The binder in this story, a nanobody, covers a patch of the bacterial protein SiaC where several loops meet the neighboring helices. The surface is chemically mixed, with aromatic and aliphatic side chains lying among polar and charged ones.

The target, a SiaC family regulatory phosphoprotein domain: MAFYLEKQKTVSTPYILVDEDKKYMKMEGRSFHENVAEFFREINDWLDGYLAPDFGSFTFDCELNYFNSSTAKLLLNMLMKMDKYASAEKKVTVNWITTESNEIIIECGEDFREEVNNLNFNLVINSEIPQH

The starting nanobody: EVQLVESGGGVVQPGGSLRLSCAASGSIYSIIAMAWYRQAPGKQRELVALIADDGSIESADSVKGRFTISRVNAKDTVYLQMNSLRPEDTALYYCYMLIIRGLRGVDYWGQGTLVTVSS

Predicted complex (target, then binder):
């Protein structure tokens, strides 16, 4: 039975979607809850099982506005785990989605991209030009 | 170095009010979020109220309608107005701020201020 997880966002925790049938994970919003490791435990347990065999492909869309240092460490650990197993036959794509004005997330994305070698890390920067 | 200093705790009768304040000291560039947490003896620390830099607010269900979090014009100070206090609100109240240091958000915690609600 394929894994499926969906958590609704709060002010301090992100929206989470994991859909194994679609080989897809999404995070959106903010992550600065006190016990961030506990919040992400189920996702990390799934990843450990999913990435070890020949999973084919996997896409992670990460659209976080802000996160604390604990989340940053967890995200980097997740990316390095994905990177360890990524290859031509096990294609991993990470879309780091943010806006022009979010210098913190842009810089963090650039730093994370330098730490990975095998996965396809895309920095996706959207415009925030207001309509009048 | 950034330090958070809470004040405003004390002893109050049920139905009373207190106002907690927390100020960050040091060189502050930008504060992403400010919050109050509390921990009663023998219990886990829980979120009481949080205000993000876009004005979004999150509060525990147990305090909605009674407690109001606020900040002054993106300053380094956060307040918690506590009305209609109950004995179960007795706890050590901690200030929390997520502050930008360089290009990273860093968590800061105060040492706590005690609120005791007793008849």
């Amino acid at each position: 039975m394929a894994f499926y997880l969906e958590k609704q966002k709060t002010v301090s925790t992100p929206y989470i979607l994991v859909d194994e049938d679609k080989k897809y994970m999404k995070m959106e919003g903010r992550s600065f809850h006190e016990n961030v490791a506990e919040f992400f435990r189920e996702i990390n347990d799934w990843l450990d099982g999913y990435l070890a065999p020949d999973f084919g492909s996997f896409t992670f869309d990460c659209e976080l506005n802000y996160f604390n240092s604990s989340t940053a460490k967890l995200l980097l650990n997740m990316l390095m785990k994905m990177d360890k197993y990524a290859s031509a036959e096990k294609k991993v794509t990470v879309n780091w989605i943010t806006t022009e004005s979010n210098e913190i997330i842009i810089e963090c994305g650039e730093d994370f991209r330098e730490e990975v070698n095998n996965l396809n890390f895309n920095l996706v920067i959207n415009s925030e030009i207001p309509q009048h | 170095e950034v330090q958070l200093v809470e004040s405003g705790g004390g002893v109050v009768q049920p139905g009373g009010s207190l106002r907690l304040s927390c100020a960050a000291s040091g060189s502050i560039y930008s504060i992403i979020a400010m919050a109050w947490y509390r921990q009663a003896p023998g219990k886990q620390r829980e979120l009481v109220a949080l205000i993000a830099d876009d004005g979004s607010i999150e509060s525990a269900d147990s305090v909605k309608g009674r407690f109001t979090i606020s900040r002054v014009n993106a300053k380094d100070t956060v307040y918690l107005q506590m009305n209609s206090l109950r004995p179960e609100d007795t706890a050590l109240y901690y200030c929390y701020m997520l502050i930008i240091r360089g290009l990273r958000g860093v968590d800061y915690w105060g040492q706590g201020t005690l609120v005791t609600v007793s008849s």

Every structure and outcome here comes from a structural model, and none has been verified by measurement. Residues are numbered sequentially along each chain, without an antibody numbering scheme. Substitutions are always in the binder, and each variant is compared with the best design so far, called the reference. The first reference is the starting nanobody, which the model cannot place on the target with confidence.

The first variant makes two substitutions in CDR3, Y96H and G105S, and predicted affinity is about unchanged. One shrinks an aromatic ring and the other gives glycine a small polar side chain. The binder's placement stays uncertain, leaving no contacts to interpret, and neither change is kept.

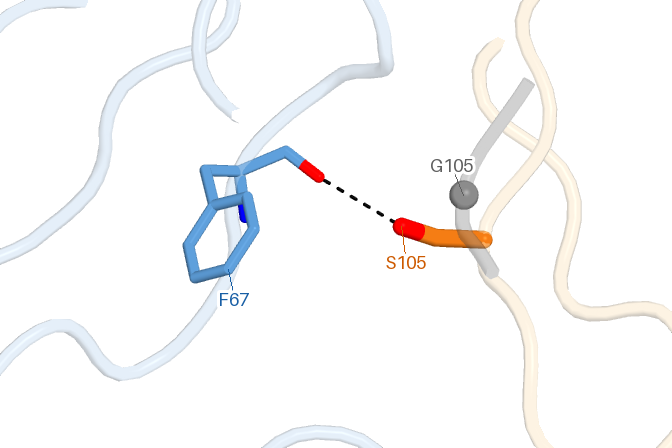
G105S beside target F67, with the old side chain in gray, the new one in orange and the target's residues in blue. Throughout, dashed lines are the polar contacts of just the one model drawn; the text goes by what most predictions agree on, which may be fewer bonds.

Combining I32L in CDR1 with D53S and S56D in CDR2 gives a variant that scores above the reference. A defined interface now appears. Binder L32 lies against target Y66 and hydrogen-bonds to it through the backbone. Binder D56 rests on target V11 and forms a salt bridge with target R30, while S53 only grazes Y66. The hydrophobic contact and the charge pair are both plausible sources of the gain. All three substitutions enter the reference.

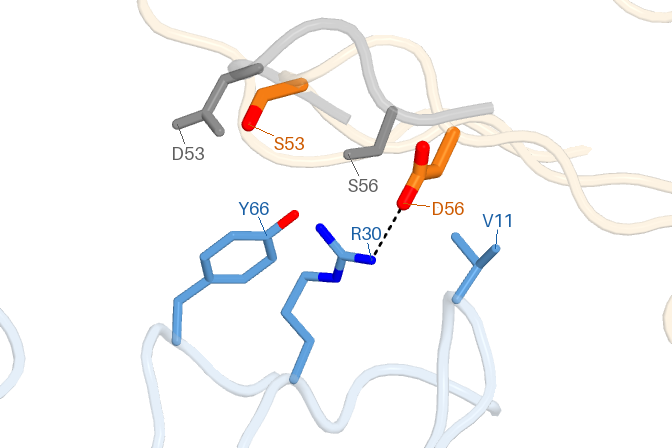
S56D and D53S, shown with target V11, R30 and Y66.

With L32I in CDR1 and L103F in CDR3, predicted affinity is lower. In the reference, binder L32 sits on target Y66 and binder L103 leans against target E107, on a helix. The variant has no reliable binding position. Isoleucine branches closer to the backbone than leucine and may fit the tyrosine less well, though the bulkier phenylalanine could also be responsible.

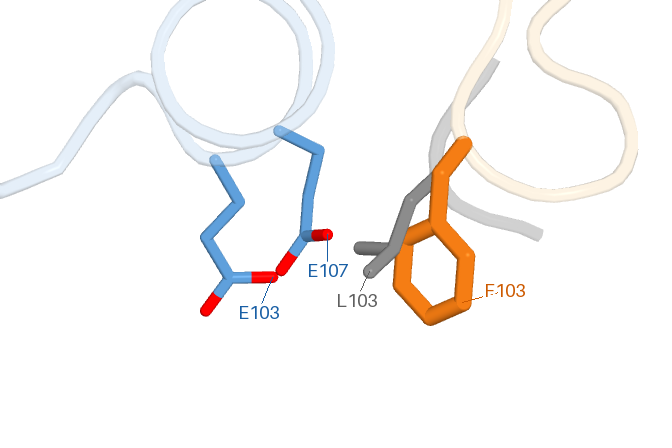
L103F with target E103 and E107.

A52Q in CDR2, paired with V106R in CDR3, scores far below the reference. Binder A52 had been tucked against target R30, with V106 just brushing target S69, and now the model cannot settle on a complex. Both replacements are longer and more polar, so crowding is a reasonable guess at either site.

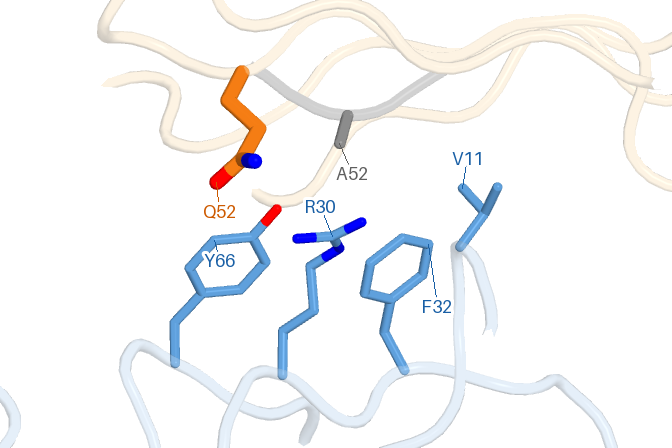
A52Q among target V11, R30, F32 and Y66.

L32I appears again, this time with L103S, and predicted affinity is much lower. The docking becomes uncertain, taking with it the leucine contacts to target Y66 and E107. This variant differs from the L32I and L103F pair only at binder position 103, and its larger drop suggests that a substantial hydrophobic side chain serves better there than a small polar one.

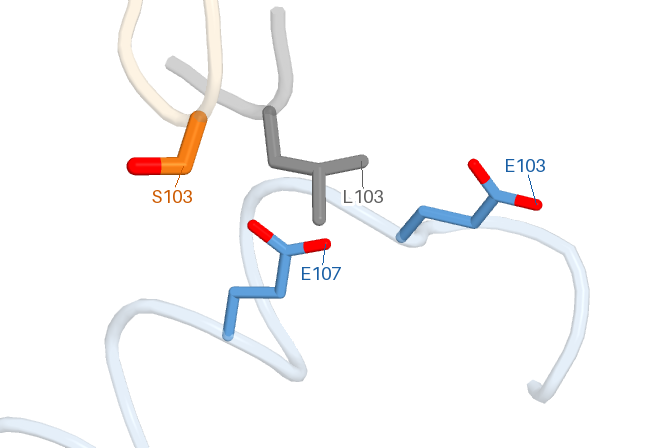
L103S with target E103 and E107.

Two CDR3 substitutions, L98F and L103M, put the next variant far below the reference. Binder L98 had nestled against target Y66 and N68, and L103 against target E107, but the variant finds no dependable placement. Both replacements are hydrophobic, so side-chain shape seems to matter at one or both sites.

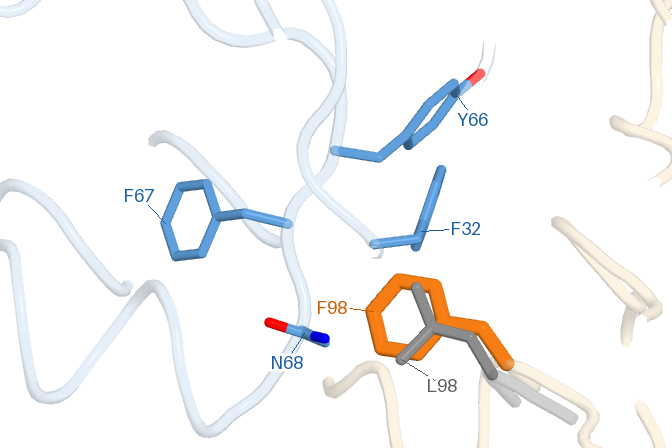
L98F near target F32, Y66, F67 and N68.

Predicted affinity is lower when L98F comes with L50Y in CDR2. Binder L50 had touched target V11, S12 and F32, while L98 lay on Y66 and N68. With aromatic rings at both positions, the model is unsure where the binder goes. The rings may be too large for spaces that held leucine, although neither is tested alone.

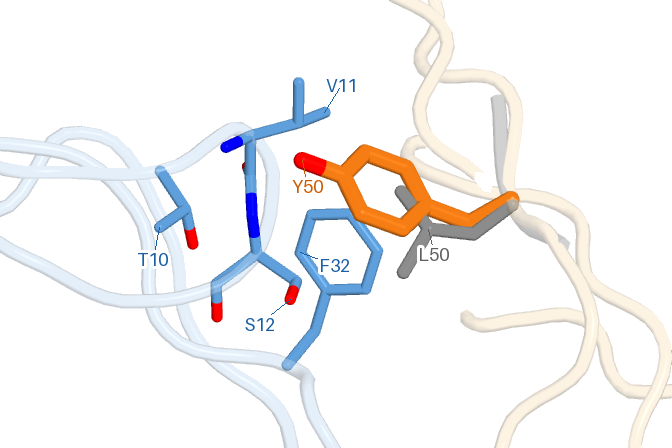
L50Y with target T10, V11, S12 and F32, the variant laid onto the reference's pose.

S53D, on its own, returns this CDR2 position to its starting residue and scores above the reference. Where serine hardly reached target Y66, aspartate presses against it, hydrogen-bonds to it and adds a salt bridge to target R30. A carboxylate suits a site that offers both a tyrosine and a positive charge. The result also implies that the earlier three-way gain came from I32L, S56D or both, despite D53S. The reference takes D53 back.

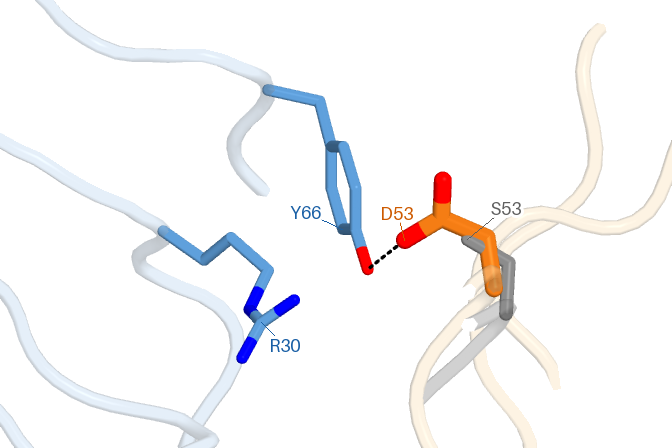
S53D with target R30 and Y66.

Next come D54Q in CDR2 with R104K and D107N in CDR3, and predicted affinity is far lower. In the reference, binder D54 forms a salt bridge with target R30, binder R104 forms one with target D111, and binder D107 hydrogen-bonds to target S69, including its backbone. The variant cannot be docked with confidence. These conservative-looking swaps remove two negative charges and reshape a positive one, and any of them could weaken a polar anchor.

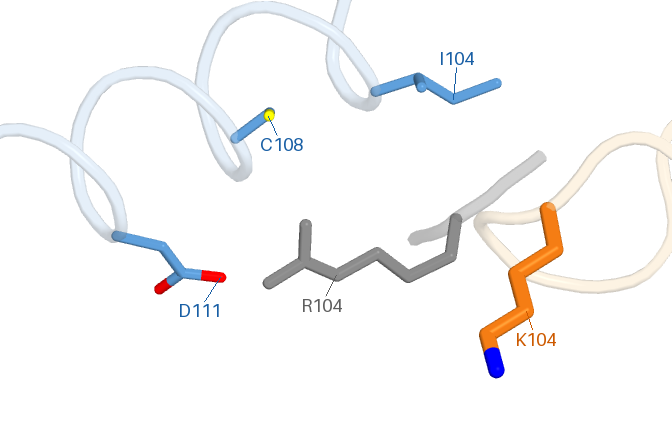
R104K with target I104, C108 and D111.

A variant carrying A52D, D53W and E58Q, all in CDR2, scores well below the reference. No clear complex remains. Before, binder A52 touched target R30, D53 engaged R30 and Y66, and E58 lay along target V11, hydrogen-bonded to its backbone. Tryptophan cannot reproduce the charge pairing of D53, and an acid one position over evidently does not rescue this combination.

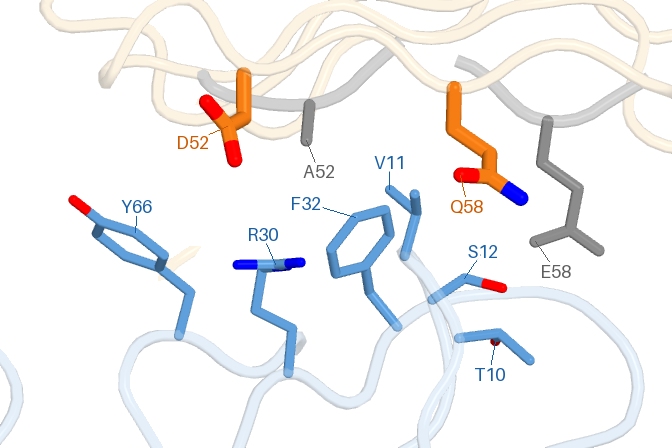
E58Q and A52D with target T10, V11, S12, R30, F32 and Y66.

For A33W in CDR1 together with D107S in CDR3, predicted affinity is much lower. Binder A33 had touched only target F32, whereas tryptophan spreads over V11, S12 and F32 and hydrogen-bonds to the V11 backbone. Binder S107 loses the aspartate's hold on target S69. The whole nanobody shifts, gaining contacts such as a salt bridge from its D54 to target K9, but its framework residues Y37 and R45 let go of target E34. The new contacts apparently do not repay the lost anchors.

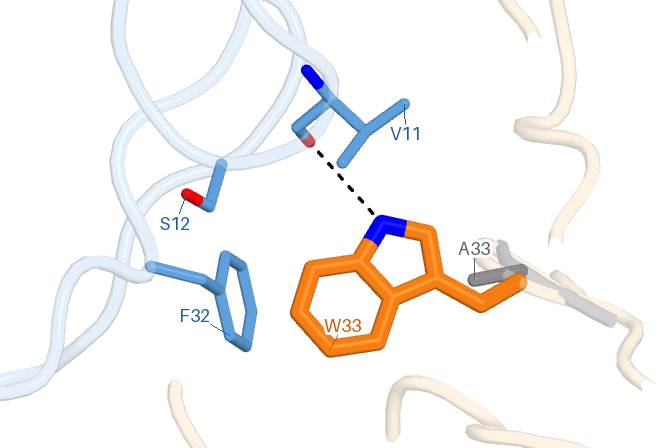
A33W with target V11, S12 and F32, the previous binder laid onto the variant's pose.

I57M in CDR2 plus D107N in CDR3 lands far below the reference, and the binding position is again unresolved. Binder I57 had only skimmed target V11, while D107 was hydrogen-bonded to target S69. That makes D107N the likelier cause: asparagine has nearly the same shape as aspartate, but loses the charge and trades an acceptor for a donor. An effect of the methionine cannot be excluded.

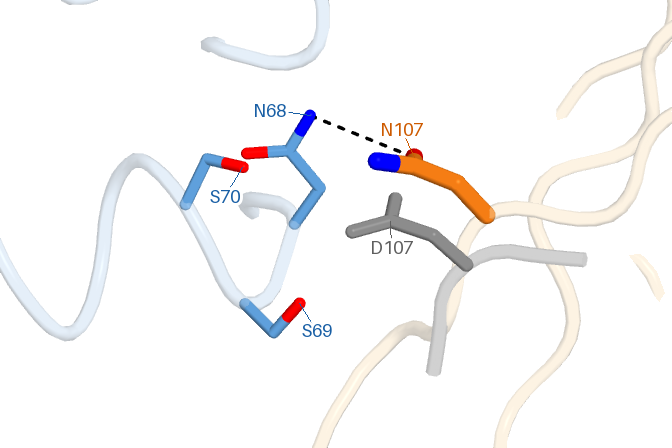
D107N with target N68, S69 and S70.

With Y29D in CDR1 and L50S in CDR2, predicted affinity is higher. Binder position 29 makes no lasting contact with the target before or after. Serine at 50 keeps target F32 but gives up V11 and S12. Elsewhere, framework L47 comes to rest on target H33, and binder D53 loses its salt bridge to R30. A smaller residue at 50 may let the surfaces settle together differently, but the contacts do not clearly explain the gain. Both substitutions are carried forward.

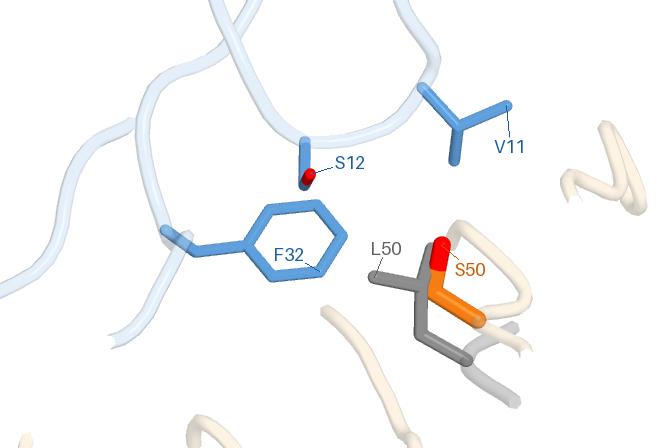
L50S with target V11, S12 and F32.

The single CDR3 substitution L98R scores far below the reference. Leucine had fitted against target Y66 and N68, and with arginine the model no longer finds a convincing complex. A long, charged side chain probably cannot be accommodated in this spot. Together with the two L98F variants, this points to a preference for a medium-sized aliphatic residue.

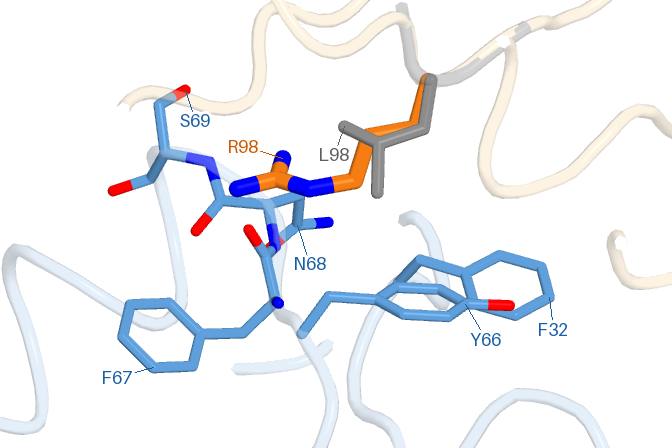
L98R with target F32, Y66, F67, N68 and S69, the variant laid onto the reference's pose.

Predicted affinity is far lower for the trio of I31L in CDR1, S50L in CDR2 and I100P in CDR3. Binder position 31 stays off the target, and proline at 100 touches target I104 as isoleucine did. Leucine at 50 regains target V11, and some new packing appears around CDR3. However, binder L47 leaves target H33, Y37 loses its hydrogen bond to target E34, and the backbone hydrogen bond between D53 and target Y66 goes. The larger residue at 50 may be prying the framework away.

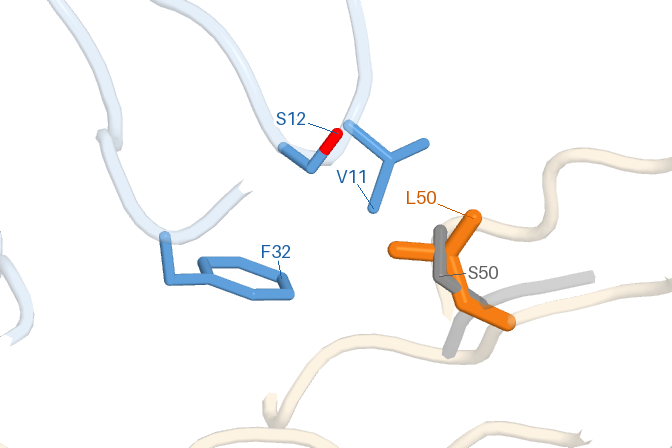
S50L with target V11, S12 and F32.

I100P alongside G105L, both in CDR3, scores above the reference. Proline again keeps the contact with target I104. Glycine at 105 had only faint contact with target F67, S69 and I104, whereas leucine lies against both Y66 and I104, linking a loop to a helix. Binder L32 and D53 lose their backbone hydrogen bonds to Y66, so the added hydrophobic packing seems to outweigh that cost. Proline may also help by stiffening the loop. The pair joins the reference.

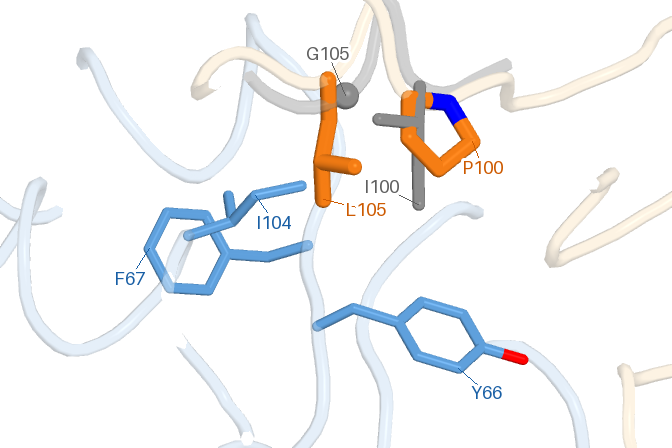
G105L and I100P with target Y66, F67 and I104.

Combining A52F in CDR2 with L105P and D107P in CDR3 makes predicted affinity much lower. Binder position 52 moves from target R30 to V11 and F32. Proline at 105 makes only glancing contacts where leucine had packed on Y66 and I104, and proline at 107 cannot replace the hydrogen bonds to target S69. The nanobody slides into a different position, picking up target K9 through its D54 while its A33 leaves target F32 and its Y37 leaves target E34. As in the A33W and D107S variant, a shift that gives up E34 contacts accompanies a large drop.

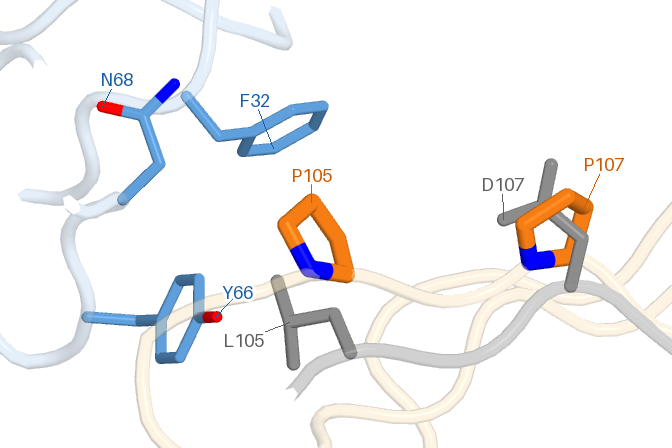
L105P and D107P with target F32, Y66 and N68, the previous binder laid onto the variant's pose.

A variant with S50L and D56S in CDR2 and L103N in CDR3 scores below the reference. Leucine at 50 again reaches target V11, S12 and F32. Serine at 56 keeps V11 but loses the salt bridge to target R30, although binder D53 regains one. Asparagine at 103 scarcely meets the helix where leucine had lain against target E103 and E107. Each change could contribute, and once more the extra contacts at position 50 come without an overall gain.

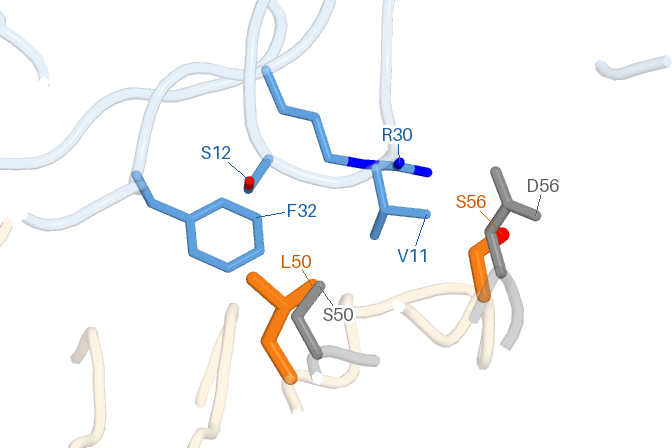
S50L and D56S with target V11, S12, R30 and F32.

The best design overall is therefore the reference that took on I100P and G105L. It differs from the starting nanobody by Y29D, I32L, L50S, S56D, I100P and G105L. Its predicted affinity is far higher than the start's, and its interface is modelled with confidence.

The final sequence: EVQLVESGGGVVQPGGSLRLSCAASGSIDSILAMAWYRQAPGKQRELVASIADDGDIESADSVKGRFTISRVNAKDTVYLQMNSLRPEDTALYYCYMLIPRGLRLVDYWGQGTLVTVSS

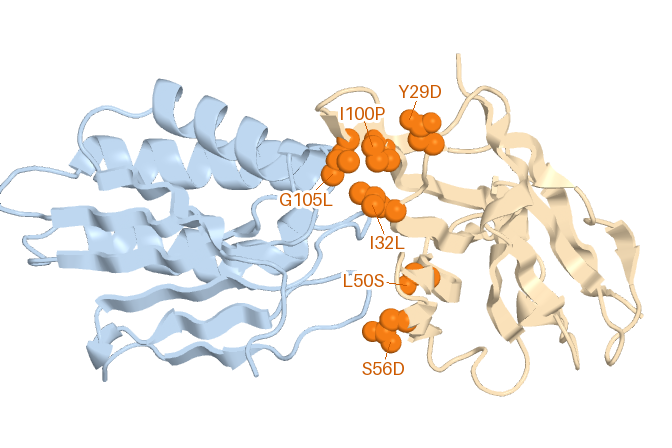
The whole final complex, with the target in pale blue, the binder in pale orange and the side chains that differ from the start as orange spheres.

On this target, the predictions favor aliphatic side chains over Y66 and the nearby helix. Binder L32, L98 and L105 gather around target Y66, P100 and L105 cover target I104, and L103 lies along target E103 and E107. They also favor an acidic CDR2, with D54 and D56 pairing with target R30, D53 hydrogen-bonding to target Y66, and E58 holding the backbone of target V11. Near target F32 and R30, the preferred binder residues are small: A33, S50 and A52.

Two further anchors complete the modelled interface. Binder D107 hydrogen-bonds to target S69, and framework Y37, R45 and W109 surround target E34, with L47 on neighboring H33. The clearest things to avoid are arginine at binder position 98 and trading D53 for serine. With less certainty, because these changes came in combinations, the predictions also argue against replacing D107, putting a small polar residue at 103, or adding bulk at 33, 50 or 52, especially when it pulls the framework off target E34.